Mutating a minibinder against a PTS EIIA type-2 domain

The target was a PTS EIIA type-2 domain-containing protein from a Latescibacteria bacterium.

Target sequence: MKLLRSKSGFPILPHRVAVELKAKDSFEAIRELCGLLEGDSDVVDIRALRSALIRRERVESTSLGKGVAVPHAHSSGVRSLIMCIGISKEGVEFYAADGGPVYIIGMVCAPHRDFQDYLGYIKKLSKTLGRDEVREALLAARSPVEVVEILSSKGESDAA

Starting binder: GVDVEAETNIKTVKSPDDAIARLKRLKAEKGLTSDELGQTILFAEELINDPKFASLAKNPEFMKLFDYALQSMAKSEFNE

Folding the sequences together gives this model.
Amino acid sequence: MKLLRSKSGFPILPHRVAVELKAKDSFEAIRELCGLLEGDSDVVDIRALRSALIRRERVESTSLGKGVAVPHAHSSGVRSLIMCIGISKEGVEFYAADGGPVYIIGMVCAPHRDFQDYLGYIKKLSKTLGRDEVREALLAARSPVEVVEILSSKGESDAA
Amino acid sequence: GVDVEAETNIKTVKSPDDAIARLKRLKAEKGLTSDELGQTILFAEELINDPKFASLAKNPEFMKLFDYALQSMAKSEFNE
């Protein structure tokens, strides 16, 4: 049994990316990113998905430091794992004791039965966003397509 | 310290309460590696997929321990 599957790329599409988040705090940011998912084919119940992410964030901030957070939850509101990326130029308050504003948000939501992909993608995303090169490129991105391209190529650093 | 391999062996888990106690001991152990935290998370997943322990998926304390392990692994990978 493989603990954490190596995945080629991330399950993101340009419509799941916001390059200029308006949110001022973590809860607004989750709502704004969930708004991208209106009509998304992998979303069954957007209210359930949003509630699960907000409820998880209330337990403990998902800030990782260095301006990065990875909000995450399981929810019956999705058919399969989804990932949204949000970039904020102004910064988002994530209420972390040791964190400053967050500028890069990787939001992950999976069905309750999808633990392997959930774990694997959160691990991979966290490792990828830990790299200075990747964060610098994401902050400079001007479009959702650029974000997807950055994560596709730089998430596979050994393949380059 | 904690023997992660022994604590995460589902074959030796005696009860749902024993599973929770093991996760509490793993949470209390500082310095677990990303791989050991991943092993803890997969142990928790294995438990809720086992009919003997499936009730843990509805246990709030169990789910908080799962969330803690996941957040800790994410921080470990991020800071690597």

The structures and binding effects described here may be plausible, but all were computed and none measured.

1. The first mutant made p.Leu70Met + p.Phe78Ser in the starting binder, which served as the template, or best design so far. Leu70 had touched target His72, Tyr118 and Ile122, while Phe78 lay among target Leu64, Gly65, Lys66, Val68, Ser126, Leu129 and Gly130. The pair was predicted to be very harmful and was dropped. The binder could not be placed reliably, perhaps because serine left that pocket empty, though neither mutation was tested alone.

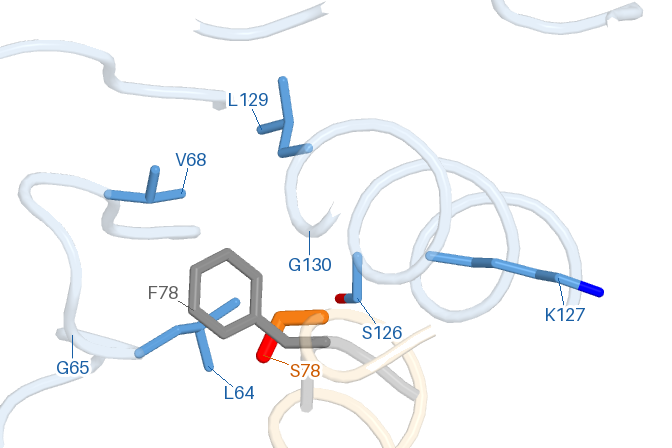
Close-up of p.Phe78Ser laid onto the template's pose, with the old side chain gray, the new one orange, and target residues including Leu64, Val68 and Leu129 blue. In every panel, a dashed line is a polar contact in that particular model; the text follows the consensus of the predictions, so the two can differ.

2. In p.Ser34Asp, a serine that grazed target Lys123 became an acid. The change was computed to be unfavorable, so the template stayed. Asp34 formed no lasting target contact: an opposite charge nearby did not guarantee a salt bridge.

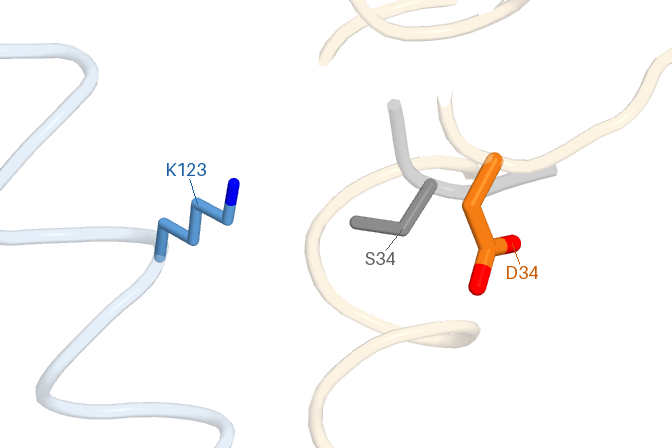
The p.Ser34Asp site with target Lys123.

3. Next came p.Asp35Tyr + p.Glu45Met. Asp35 had formed a salt bridge with target Lys123, and Glu45 had rested on target Phe115 while hydrogen-bonding to the backbone of Gln116. Predicted to be harmless but no improvement, the pair was not kept. Tyr35 had no stable partner and Met45 retained only Phe115, suggesting that both polar links were dispensable here.

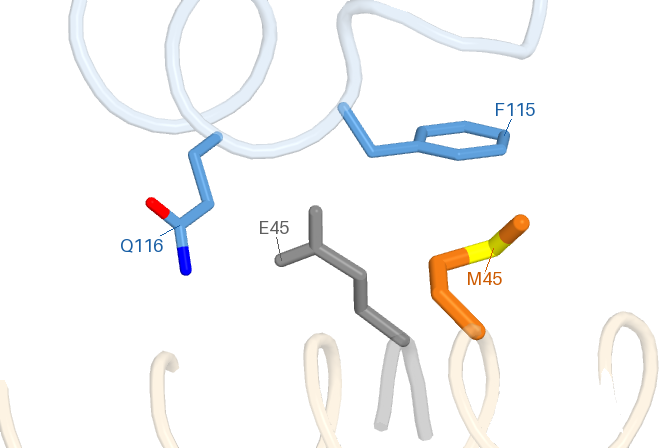
Binder mutation p.Glu45Met beside target Phe115 and Gln116.

4. The mutation p.Glu77Trp replaced a glutamate that paired with target Lys123 and touched Ser126 and Lys127. By the score it tied with the template, which stayed. Trp77 lay against target Ile122 and Lys123. Binder Lys64 and Tyr68 gained contacts around target Val59 while binder Asp35 and Met73 lost theirs, so gains and losses may have cancelled.

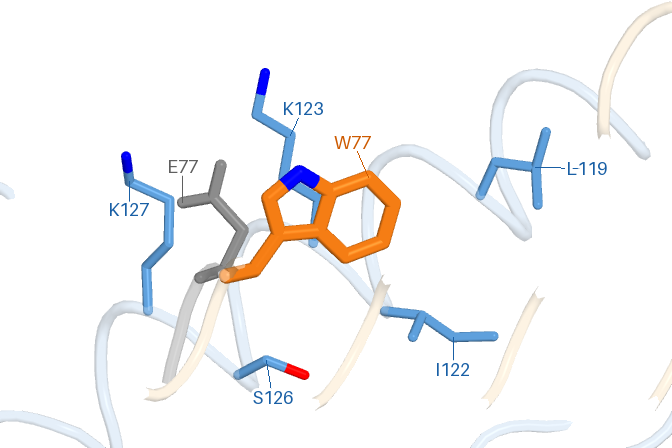
View of p.Glu77Trp with target Ile122, Lys123 and Lys127.

5. With p.Leu70Ile, the leucine against target His72, Tyr118 and Ile122 became its isomer. This was predicted to stabilize the complex, and the mutant became the template. Ile70 itself kept only His72, and binder Glu77 lost its salt bridge. However, binder Leu42 reached target Phe115, binder Tyr68 met target Glu60, and binder Gln71 hydrogen-bonded to target Arg56. The benefit may have come from how the surrounding helices settled.

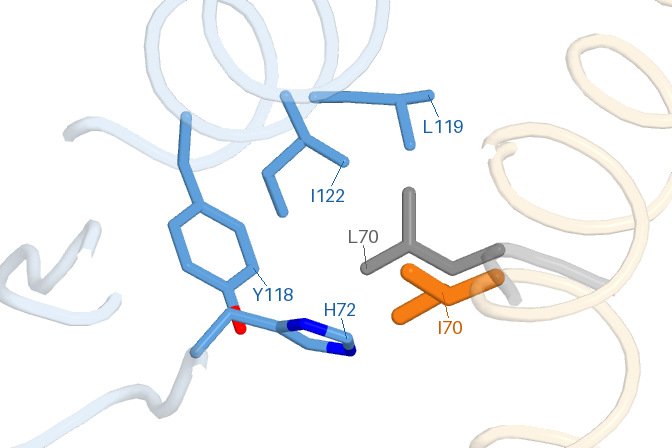
The p.Leu70Ile site among target His72, Tyr118, Leu119 and Ile122.

6. Two acids were removed in p.Glu45Ser + p.Asp67Ala; they had touched target Phe115 and Arg56, respectively. The computed effect was neutral, and the template was retained. Both smaller residues held the same partners, and binder Lys64 picked up target Val59. Neither charge appeared essential.

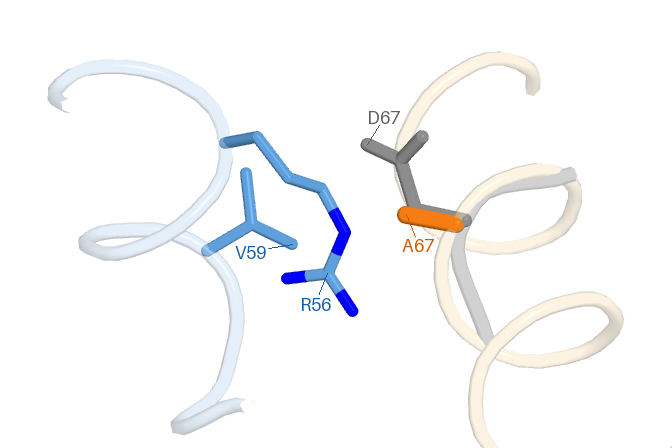
Close-up of p.Asp67Ala with target Arg56 and Val59.

7. In p.Lys75Leu, the original lysine had only brushed target Leu64. The swap was predicted to be harmless, without earning a place in the template. Leu75 did settle against Leu64, but this extra hydrophobic contact apparently added little.

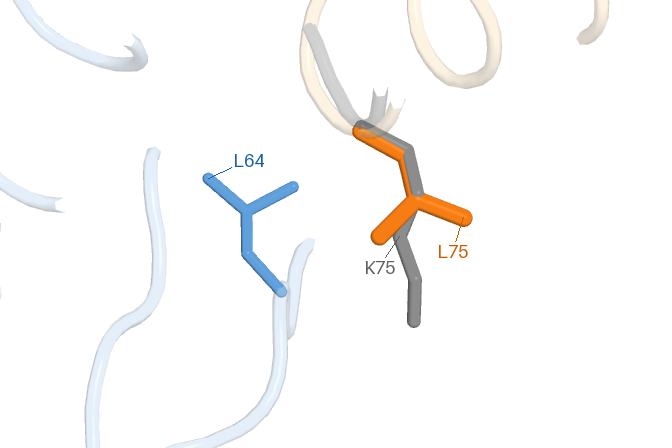
Binder mutation p.Lys75Leu next to target Leu64.

8. The mutation p.Ile70Gln put an amide where isoleucine had touched target His72. It was neither superior nor inferior by the score, so Ile70 stayed. Gln70 hydrogen-bonded to target Tyr118, which may have compensated for the lost packing.

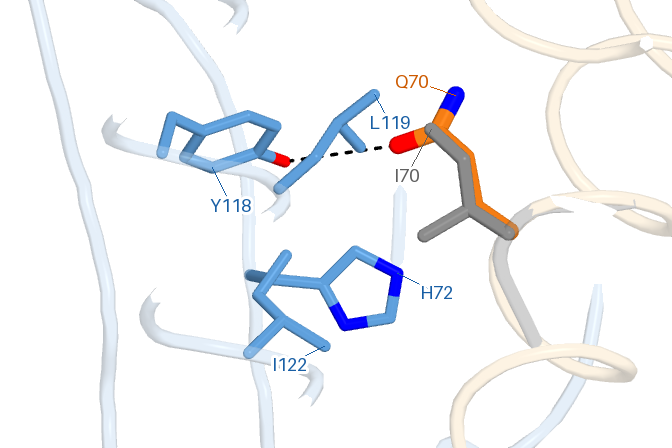
View of p.Ile70Gln with target His72 and Tyr118.

9. With p.Glu45Val, the glutamate lying on target Phe115 became short and branched. This was predicted to destabilize the complex and was discarded. Val45 still touched Phe115, but binder Leu42, Gln71 and Met73 lost contacts with target Phe115, Arg56 and Leu119, respectively. Since methionine and serine had been tolerated in paired mutants, valine's branching near the backbone, often awkward in a helix, was a plausible cause.

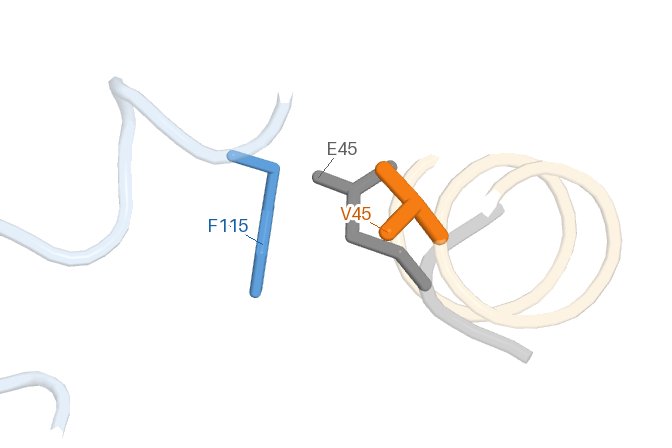
The p.Glu45Val site with target Phe115.

10. The pair p.Gly38Leu + p.Lys75Arg altered residues that had skimmed target Leu119 and Leu64, respectively. It was computed to be neutral and was not adopted. Leu38 pressed on Leu119, Arg75 hydrogen-bonded to the backbone of target Ser63, and binder Glu77 regained its salt bridge. Binder Leu42 lost Leu119, however, so one leucine may simply have displaced another.

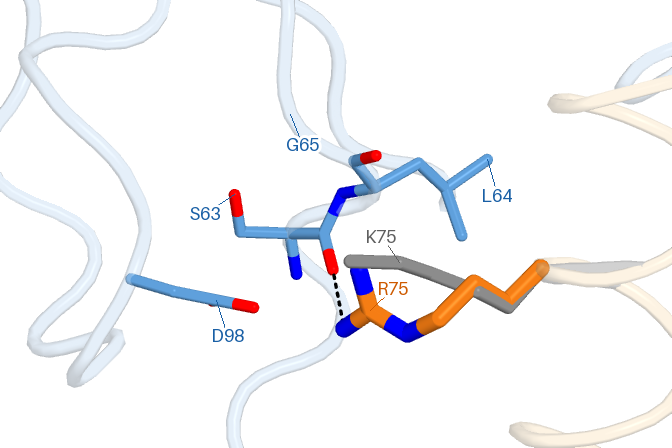
Close-up of p.Lys75Arg with target Ser63, Leu64 and Asp98.

11. In p.Gly38Ala + p.Leu42Ile, the glycine near target Leu119 changed along with a leucine that contacted both Phe115 and Leu119. Predicted to be harmless but no better, these mutations were left behind. Ala38 found no steady partner and Ile42 only grazed the two target residues. The contacts did not explain why looser packing was tolerated.

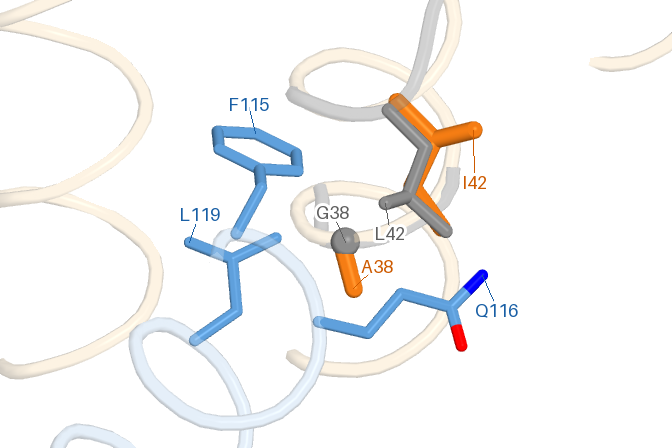
Binder mutations p.Gly38Ala + p.Leu42Ile with target Phe115, Gln116 and Leu119.

12. The next mutant carried p.Asp67Met + p.Lys75Val. Asp67 had leaned on target Arg56, and Lys75 had lightly touched target Leu64. The result was computed to be strongly unfavorable and was rejected. The binder adopted a different pose in which neither new residue held a target contact. Either mutation could have been responsible.

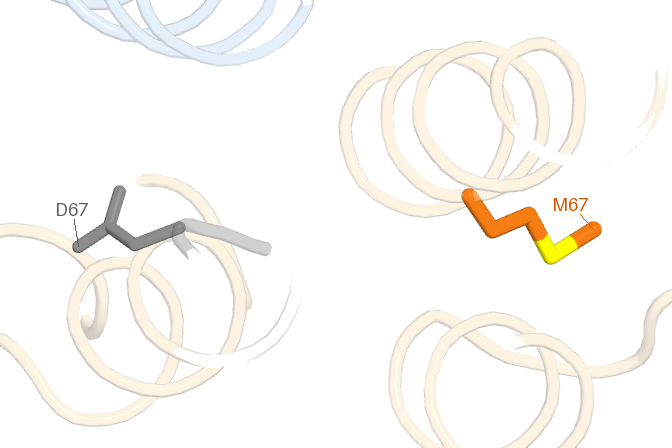
View of p.Asp67Met, with the old binder laid onto the new pose and no target residue near enough to draw.

13. On its own, p.Asp67Phe placed an aromatic ring where aspartate had met target Arg56. It was far inferior by the score, and the template stood. The pose shifted, leaving Phe67 without a stable partner. Given the earlier alanine and methionine mutants, added bulk seemed a likelier problem than lost charge.

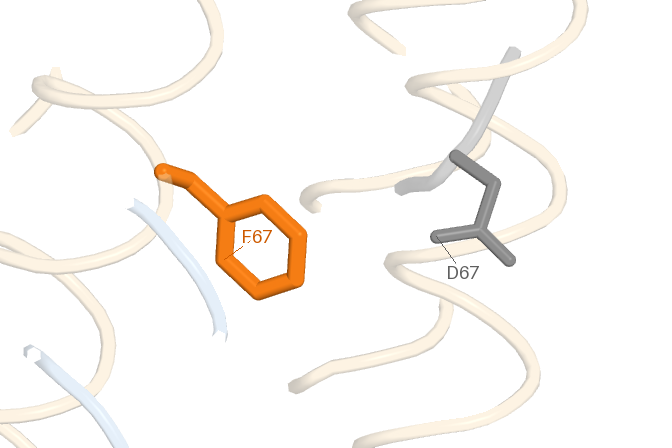
The p.Asp67Phe site, with the old binder overlaid on the new pose and no target residue within drawing range.

14. The pair p.Met73Asp + p.Glu77Gln changed a methionine lying across target Leu119, Ile122 and Lys123, and a glutamate touching target Lys123 and Lys127. It was predicted to be harmful and was set aside. Gln77 kept both lysines, but Asp73 scarcely reached Lys123, and binder Ile41 and Leu42 came off target Phe115. A short acid probably suited the hydrophobic patch poorly, although that mutation was not isolated.

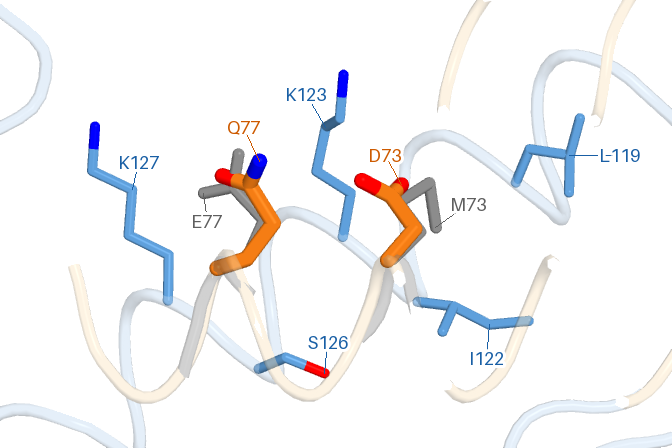
Close-up of p.Met73Asp + p.Glu77Gln with target Leu119, Ile122, Lys123 and Lys127.

15. The mutation p.Ser34Asp returned, now on the Ile70 template, where the serine still grazed target Lys123. It was again computed to be unfavorable and dropped. Asp34 made no lasting contact, binder Asp35 lost its salt bridge to Lys123, and binder Leu42 lost target Phe115 and Leu119. Repulsion between the adjacent aspartates may have disturbed how this helix sat.

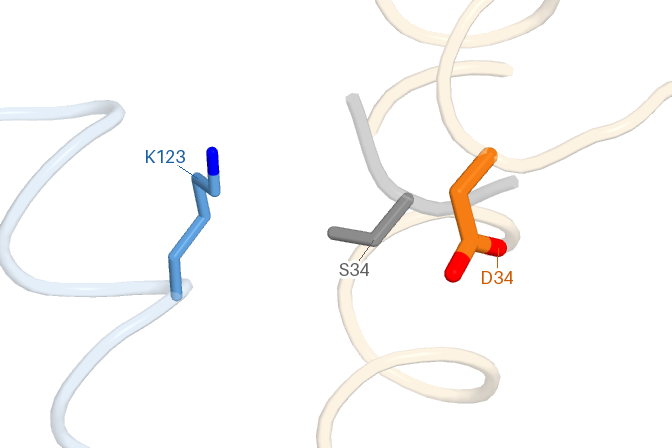
Binder mutation p.Ser34Asp shown with target Lys123.

16. With p.Phe78Gln, an amide replaced the ring nestled between the target's Leu64 loop and Leu129 helix. Predicted to destabilize the complex, it was not kept. Gln78 touched target Leu64, Lys66 and Gly130 and hydrogen-bonded to the Gly65 backbone, but lost Val68, Ser126 and Leu129. The new bond apparently could not replace a well-filled pocket.

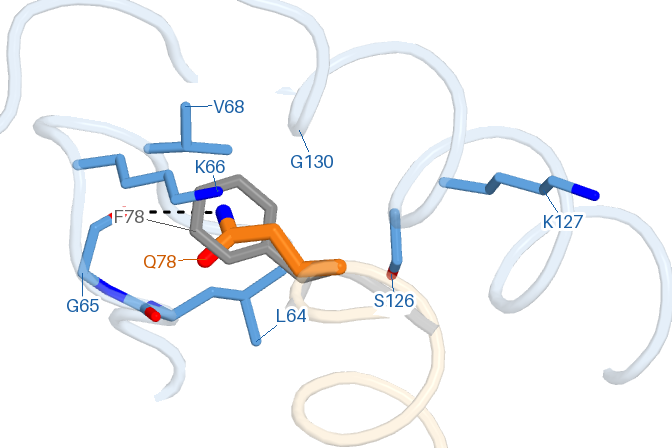
View of p.Phe78Gln among target Leu64, Gly65, Lys66, Val68 and Gly130.

17. In p.Ile41Ala + p.Tyr68His, the isoleucine had contacted target Phe115 and Leu119, and the tyrosine had rested on target Glu60. The pair was predicted to be helpful, and both mutations entered the template. Ala41 kept Leu119, while His68 hydrogen-bonded to Glu60. Binder Glu45 gained a hydrogen bond to target His74 and contact with Leu119, although binder Phe66 left Phe115. Alanine may have allowed a closer fit, and histidine may have suited the acid, but their contributions could not be separated.

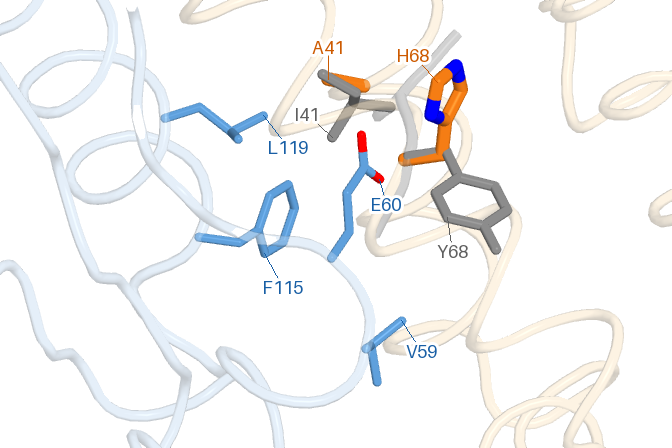
The p.Ile41Ala + p.Tyr68His sites with target Val59, Glu60, Phe115 and Leu119.

The best design overall carried p.Ile41Ala + p.Tyr68His + p.Leu70Ile. It was far superior to the start by the score, and its interface was modelled with confidence.

Final binder: GVDVEAETNIKTVKSPDDAIARLKRLKAEKGLTSDELGQTALFAEELINDPKFASLAKNPEFMKLFDHAIQSMAKSEFNE

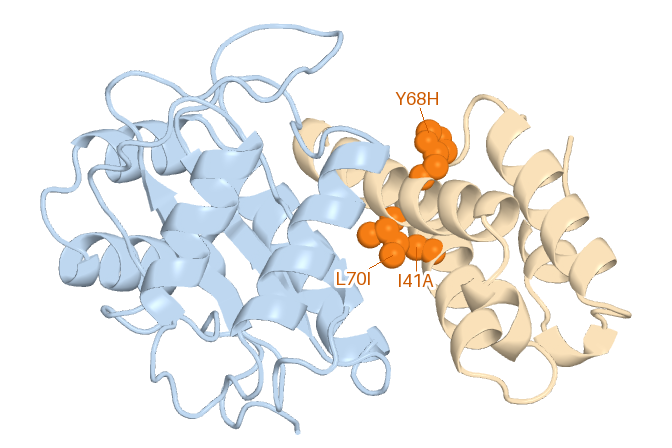
The whole final complex, with the target pale blue, the binder pale orange and the side chains that differ from the start as orange spheres.

The predictions favored a binder that presented two helices to this target. On one, binder Phe78 filled the pocket around target Leu64, Val68 and Leu129, and binder Met73 laid a hydrophobic chain across target Leu119 and Ile122. Position 70 did best with isoleucine or glutamine. Polar residues completed this face in the final model: binder Asp67 and Gln71 bonded to target Arg56, while binder His68, Lys75 and Glu77 paired with target Glu60, Asp98 and Lys123, respectively. Positions 75 and 77 tolerated quite different side chains.

The other helix covered target Phe115 and Leu119, chiefly through binder Ala41, Leu42 and Glu45, with the small residue at 41 favored in combination with histidine at 68. The predictions argued against a polar replacement at binder position 78, a bulky residue at 67, valine at 45, aspartate at 34 and, less certainly, aspartate at 73.